Biochemist: The target is a DUF1801 domain-containing protein from an unclassified Mucilaginibacter.

Target sequence: MEVNEYIQTLPEERQAAVLALHSLILSNDHSVKAKLSPMMGKIMIRYDQGETFKYALAGENKQLTLHCMPIYCNTRLKDKYLALLTGVKVQKGCINFVGKGPLPFEVLADLIAGCAAVDMPSIAARQKEHRQ

Starting minibinder: QEDLEDFSPLEQAAYTEWFKSFYPGAEELDPEEAKALLRKMFREYREDFLEFIQLVRGSGEFDVDEETLELFAQ

Structure prediction before any mutation:
């Protein structure tokens, strides 16, 4: 099943928001490719930079959720946008859209453009001296 | 294949918070339920666990709530 076909399987009130976020991610981070993938037992739209996880969009949760690994991996990036996002709850790189109002697309676009500068393959390849 | 106990308390806590973000209702579990769920999810979704840990290790950013870390530091 393709990503756009998956979006059409969601409740109609959710479809427009998921499609808009999907398009926003692809428009503001040209380094990723989208695919359907199970993550933690849930089918999501997964966005990989090369072979490295970067974003995931969960359309079937009670709240619409954007998993954003660059925010987890870059606290300065997280802090820059956390106070600007309205109607959301951020938890460890997970952005839950908890409000009933329109999505904050202008802030989200800037956030994704900032995330685009985070090179996930380099992070995945990096070996820090961290002892268990 | 590594066992869950081979990962540091900090890594176990980080994954627990990451995993709970996929299941918002899990955030209110008591400590024993949270540990049991972590072991189950590690067993069932090992590849997702390892992928997450690789990224966290590579980033050097371990933004973990102190309460969660205390569950695993004993």
């Amino acid at each position: 099943m393709e990503v756009n076909e998956y979006i059409q399987t969601l409740p109609e009130e959710r479809q427009a928001a998921v499609l808009a976020l999907h398009s926003l991610i692809l428009s503001n981070d040209h380094s990723v490719k989208a695919k359907l993938s199970p993550m933690m037992g849930k089918i999501m739209i997964r966005y990989d930079q090369g072979e490295t996880f970067k974003y995931a969009l969960a359309g079937e949760n009670k709240q619409l959720t954007l998993h954003c690994m660059p925010i987890y991996c870059n606290t300065r990036l997280k802090d820059k946008y956390l106070a600007l996002l309205t109607g959301v709850k951020v938890q460890k790189g997970c952005i839950n859209f908890v409000g009933k109002g329109p999505l904050p697309f202008e802030v989200l676009a800037d956030l994704i453009a900032g995330c685009a500068a985070v090179d996930m393959p380099s992070i995945a390849a990096r070996q820090k001296e961290h002892r268990q | 294949q590594e066992d869950l106990e081979d990962f540091s308390p900090l890594e176990q806590a980080a994954y627990t918070e990451w995993f709970k973000s996929f299941y918002p209702g899990a955030e209110e579990l008591d400590p024993e339920e949270a540990k049991a769920l972590l072991r189950k999810m590690f067993r069932e979704y090992r590849e997702d666990f390892l992928e997450f840990i690789q990224l966290v290790r590579g980033s050097g950013e371990f933004d973990v709530d102190e309460e969660t870390l205390e569950l695993f530091a004993q």

Structural biologist: All the structures and binding effects we discuss are computed predictions, not measurements.

Biochemist: Round one makes K20I and V64Q in the binder. Lys20 has no stable contact, and Val64 grazes target Lys92. What happens to binding?

Structural biologist: It is predicted to weaken. Ile20 brushes target Gln91, Gln64 finds no partner, and binder Glu17 loses its salt bridge to Lys92. The start remains the running best.

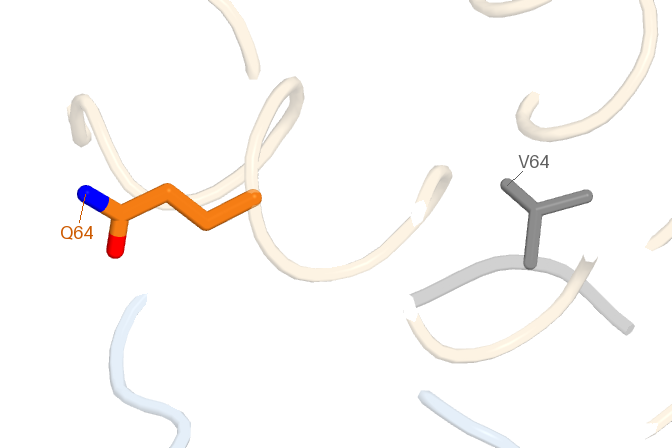
V64Q, with the old binder overlaid on the new pose; close-ups show old side chains gray, new ones orange and target residues, absent here, blue. Dashes in these pictures mark polar contacts in a single prediction; the text counts only contacts that most of the models share.

Biochemist: Next, V64Q comes with W18Y. Binder Trp18 rests against target Phe53 and Met69. Tighter or looser than the running best?

Structural biologist: Neither; predicted affinity is about the same, so neither mutation stays. The smaller Tyr18 only skims target Met39, Phe53 and Tyr72, while binder Phe49 gains target Met40, perhaps compensating.

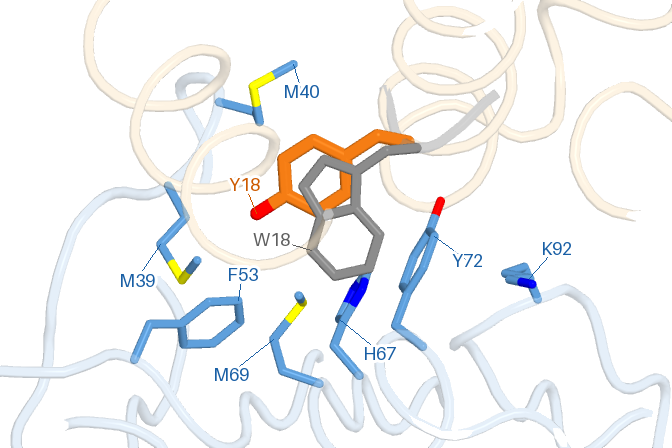
W18Y among target Met39, Phe53, Met69 and Tyr72.

Biochemist: Keep or cut D48H, F52I, L55F and G58F? Binder Asp48 and Gly58 hydrogen-bond to target Met40 and Arg126, while binder Phe52 and Leu55 cover the patch around target Met69.

Structural biologist: Cut; predicted binding is far worse, with no reliable pose. Reshaping so much of helix 4 may spoil its fit, but no single mutation can be blamed.

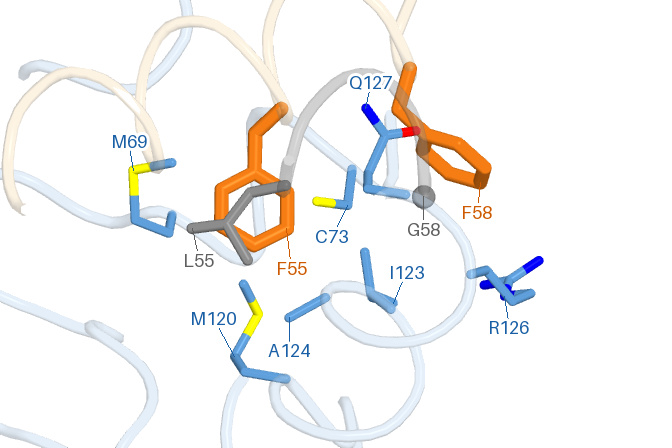
L55F and G58F near target Met69, Met120 and Arg126.

Biochemist: What do E11D, F19R, S21D and E51A do? Binder Glu11 has no partner, Phe19 grazes target Met40, Ser21 meets target Cys94, and Glu51 pairs with target Arg46.

Structural biologist: Modelled binding weakens. Arg19 and Asp21 retain the old contacts, but alanine cannot form the salt bridge, a plausible cost.

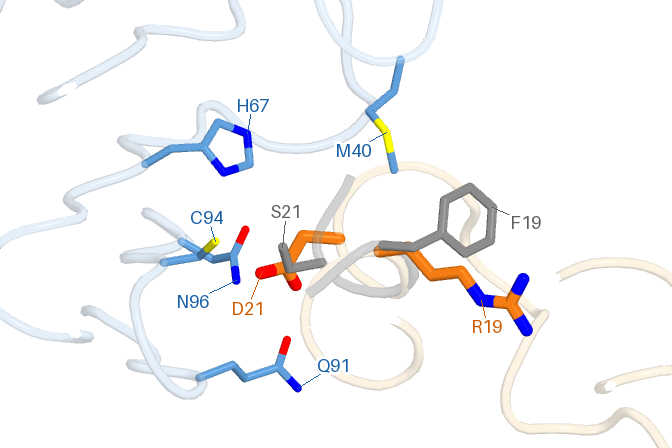
S21D and F19R near target Met40 and Cys94.

Biochemist: Is Q54R with F72L tighter or looser? Binder Gln54 hydrogen-bonds to target Ala124's backbone; binder Phe72 has no lasting contact.

Structural biologist: Looser, by prediction. Arg54 keeps that bond and adds target Gln127, so the local contacts don't explain it. Elsewhere, binder Glu17 loses its salt bridge.

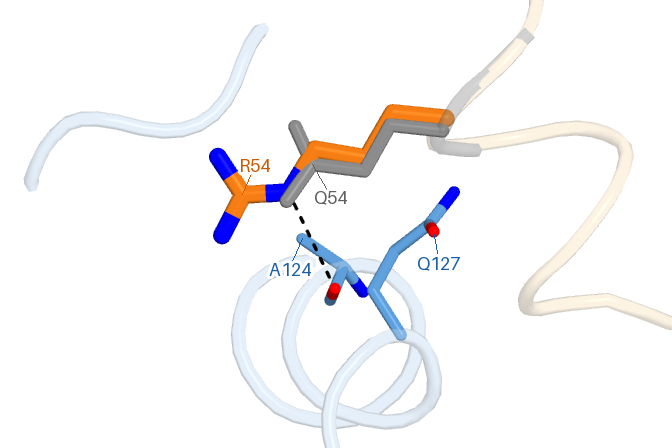
Q54R beside target Ala124 and Gln127.

Biochemist: Give me a call on V64Q with D65F. Binder Val64 grazes target Lys92, and Asp65 forms a salt bridge with it.

Structural biologist: Keep; predicted binding improves, making this the running best. Gln64 hydrogen-bonds to target Tyr72's backbone and contacts Thr75 and Lys92. Phe65 lies against Tyr72 and Lys92. Since the earlier V64Q pairs bring no gain, the ring may seat helix 5 where glutamine can make its bond.

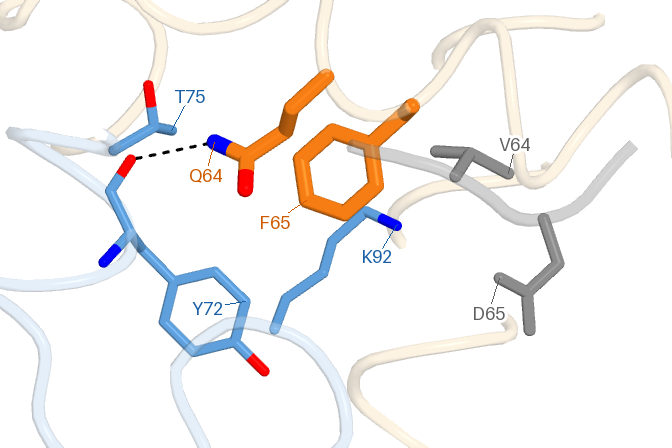
V64Q and D65F by target Tyr72, Thr75 and Lys92, with the old binder overlaid on the new pose.

Biochemist: What follows from F22Y and Y23F? Binder Phe22 nestles among target Met39, Met40, Met44 and His67, and binder Tyr23 hydrogen-bonds to Met40's backbone.

Structural biologist: Binding is expected to weaken. Tyr22 loses Met39, and Phe23 still packs but lacks the hydroxyl for that bond. Either change could be responsible.

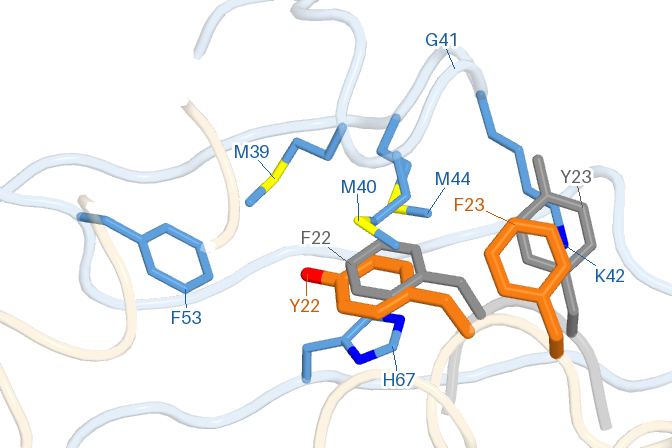
F22Y and Y23F among target Met39, Met40, Lys42 and Met44.

Biochemist: Tighter or looser with F22A and T68I? Binder Phe22 fills that methionine-rich site, while Thr68 brushes target Lys92.

Structural biologist: Far looser in the prediction, with no dependable pose. Losing the ring probably leaves a hydrophobic gap, though T68I may contribute.

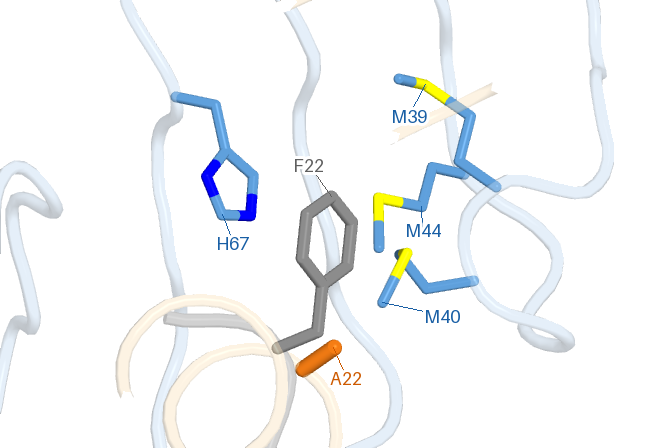
F22A with target Met39, Met40, Met44 and His67.

Biochemist: Keep or cut R57M and S59G? Binder Arg57 touches target Gln127, and Ser59 touches target Cys73 and Ile123.

Structural biologist: Cut; computed binding worsens sharply. Met57 holds Gln127, but Gly59 hardly reaches either partner. Glycine removes packing and may also loosen helix 4.

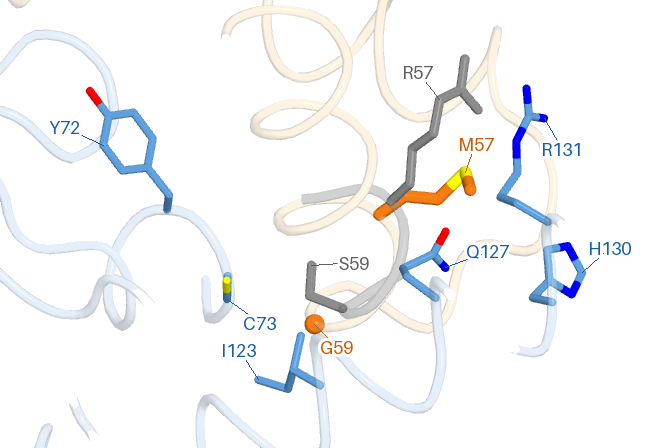
S59G and R57M near target Cys73, Ile123 and Gln127.

Biochemist: What does F22Y do alongside L55Y? Binder Phe22 sits among the methionines, and Leu55 contacts target Thr52, Phe53, Met69, Met120 and Ala124.

Structural biologist: Predicted binding becomes much weaker. Tyr22 keeps its partners. Tyr55 bonds to Phe53's backbone but loses Ala124, and the binder shifts. Tyrosine may be too bulky for leucine's site.

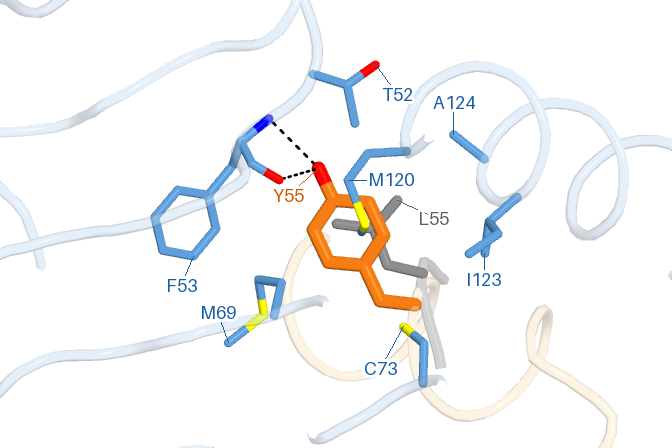
L55Y among target Thr52, Phe53, Met69 and Met120.

Biochemist: Is E61D with F65L tighter or looser? Binder Glu61 lies along target Cys73, Asn74 and Thr75, hydrogen-bonding to the threonine; Phe65 covers target Tyr72 and Lys92.

Structural biologist: Much looser, as modelled. Neither replacement holds a contact, and binder Gln64 loses its hydrogen bond. Both smaller side chains probably lack the reach.

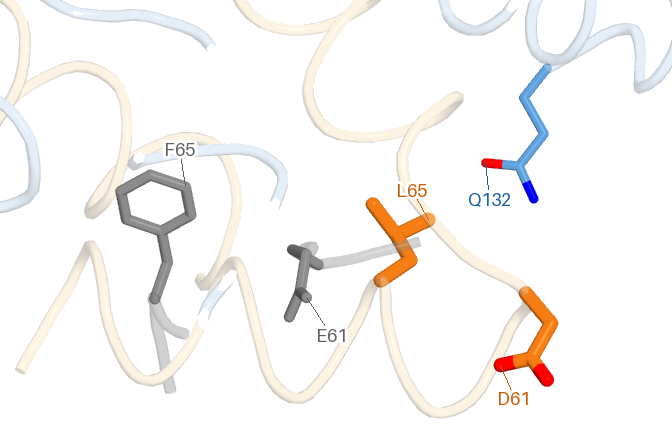
E61D and F65L with target Gln132, the old binder overlaid on the new pose.

Biochemist: Your call on D48Y and G58L? Binder Asp48 touches target Met39 and bonds to Met40's backbone; Gly58 skims target Ile123, Arg126 and Gln127.

Structural biologist: Cut; predicted binding falls steeply, and the binder's placement is uncertain. Added bulk at either close approach could keep helix 4 from settling.

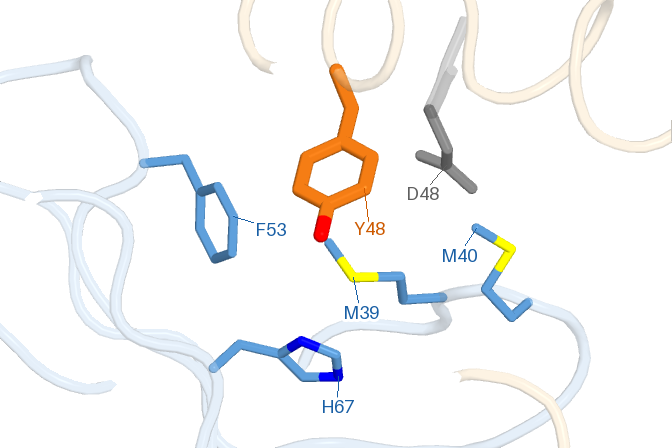
D48Y near target Met39, Met40, Phe53 and His67.

Biochemist: What is the effect of D48E and Q64V? Binder Asp48 and Gln64 bond to the backbones of target Met40 and Tyr72.

Structural biologist: Binding is predicted to be far weaker. Glu48 still touches Met40 and Val64 grazes Tyr72, but both bonds vanish, and binder Phe65 leaves Tyr72. Glutamate preserves the charge, so Asp48's bond seems to depend on length.

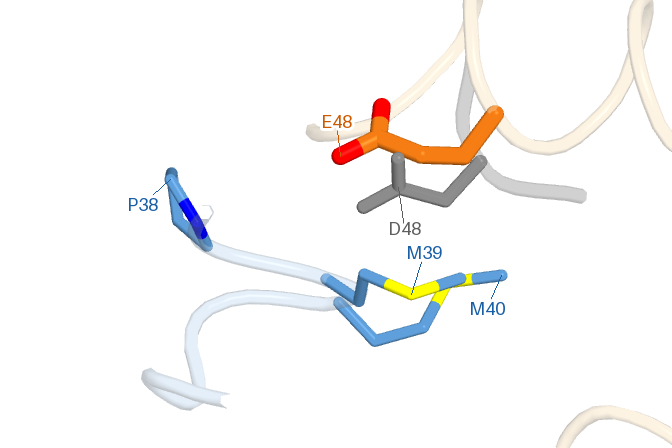
D48E beside target Pro38, Met39 and Met40.

Biochemist: Tighter or looser with Y23L, E51S, Q64R and F65I? Between them, the old residues engage target Met40, Lys42, Arg46, Tyr72, Thr75 and Lys92.

Structural biologist: Far looser by computation, without a trustworthy pose. Changing three polar anchors and an aromatic contact at once probably removes too much support.

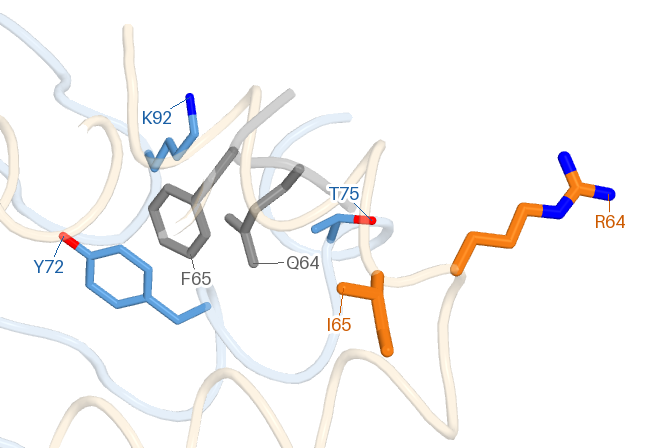
Q64R and F65I by target Tyr72, Thr75 and Lys92, with the variant overlaid on the earlier pose.

Biochemist: Keep or cut W18Y, E27R, K35R and Q54R? Binder Trp18 now contacts target Phe53, His67, Tyr72 and Cys94. Binder Glu27 and Gln54 graze target Lys89 and Gln127, respectively, and binder Lys35 has no partner.

Structural biologist: Keep; predicted binding improves, and all four enter the running best. Tyr18 rests on target Met40 and Tyr72, Arg27 hydrogen-bonds to target Gln91, Arg54 lies against Gln127, and Arg35 stays free. Arginine's reach to Gln91 may help, but no variant isolates it.

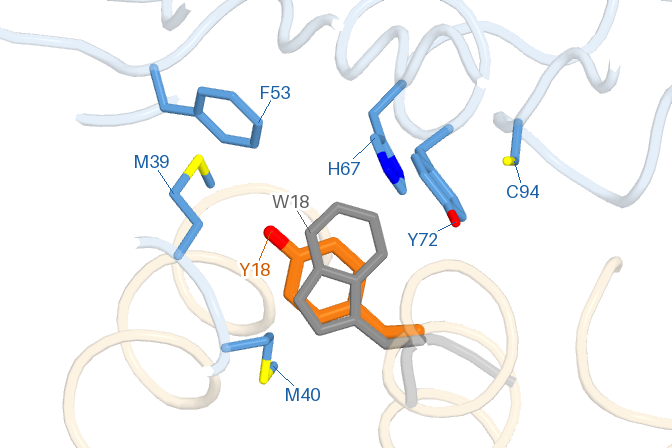
W18Y among target Met40, Phe53, His67 and Tyr72.

Biochemist: What do L4F and R46P do to binding? Neither binder Leu4 nor binder Arg46 holds onto the target.

Structural biologist: It weakens greatly in the prediction. The replacements make no stable contact either, so contacts don't explain it. Proline may distort helix 4.

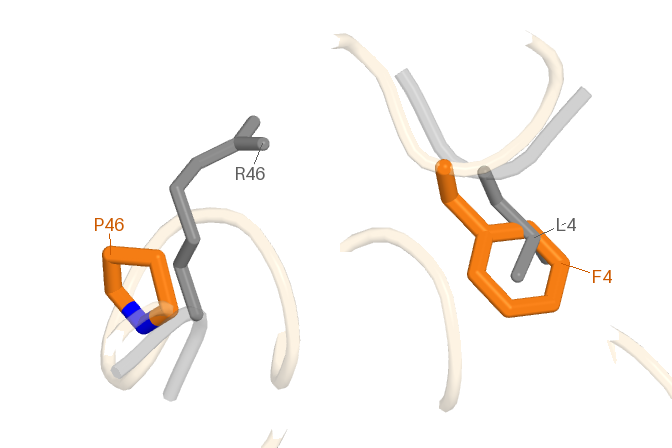
L4F and R46P, with no target residue close enough to draw.

Biochemist: Is P9L with K20I tighter or looser? Binder Pro9 and Lys20 both lack regular target partners.

Structural biologist: Neither; expected affinity roughly matches the running best, which stays. Ile20 brushes target Gln91 and Leu9 remains free. Binder Tyr18 loses its packing while Leu55 regains target Phe53, so gains and losses may cancel.

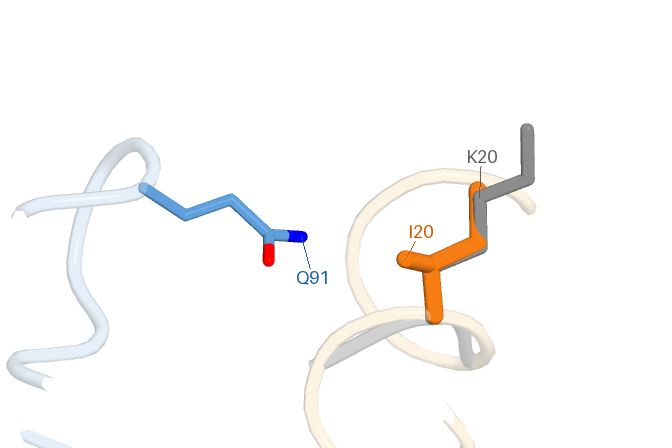
K20I beside target Gln91.

Biochemist: Your call on Y23R, E51D, L55F and R57Q? The old residues engage, in order, target Met40, Arg46, the Met69 patch and Gln127.

Structural biologist: Cut; modelled binding is far worse, with no convincing pose. Every variant with an aromatic at binder position 55 fares badly, suggesting crowding, though each carries other mutations.

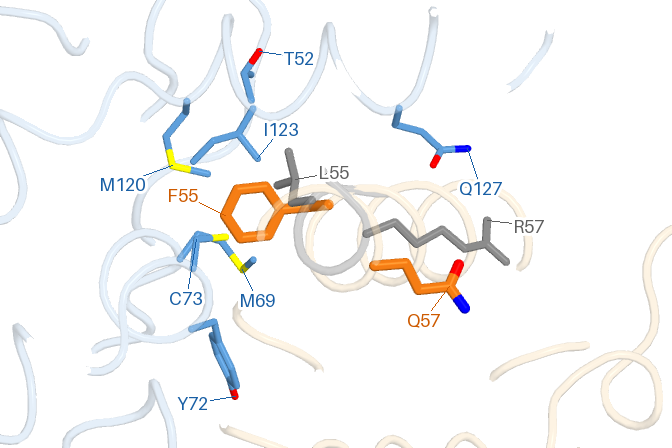
L55F and R57Q near target Met69, Met120 and Gln127, with the variant overlaid on the earlier pose.

Biochemist: Which design comes out best overall?

Structural biologist: The one combining V64Q and D65F with W18Y, E27R, K35R and Q54R. It is predicted to bind far better than the start, with a confidently modelled interface.

Final sequence: QEDLEDFSPLEQAAYTEYFKSFYPGARELDPEEARALLRKMFREYREDFLEFIRLVRGSGEFDQFEETLELFAQ

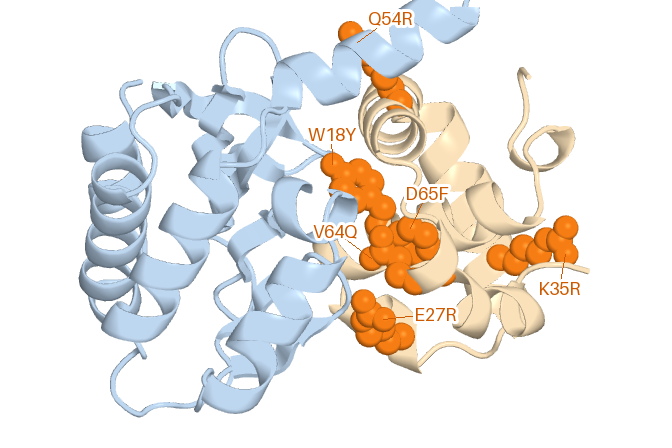
The final complex, with the target pale blue, the binder pale orange and side chains that differ from the start as orange spheres.

Biochemist: So what does this target want from a binder?

Structural biologist: The predictions favor hydrophobic packing edged with well-placed hydrogen bonds, though mutations always come in groups, so individual preferences are inferences. Around target Met40, they favor the binder's aromatic Phe22, the hydroxyl of Tyr23 and the short Asp48, with tyrosine or tryptophan at 18. Over target Met69, they favor binder Phe52 and the aliphatic Leu55, with small Gly58 and Ser59 further along the helix.

Near target Tyr72, Thr75 and Lys92, they favor binder Glu61 for reach and hydrogen-bonding Gln64 paired with aromatic Phe65. Binder Glu51 supplies an acid for target Arg46, and binder Arg27 a long donor for target Gln91.

They disfavor extra bulk at binder positions 48, 55 and 58, smaller side chains at 22, 61 and 65, and new glycine or proline in helix 4, even away from the interface.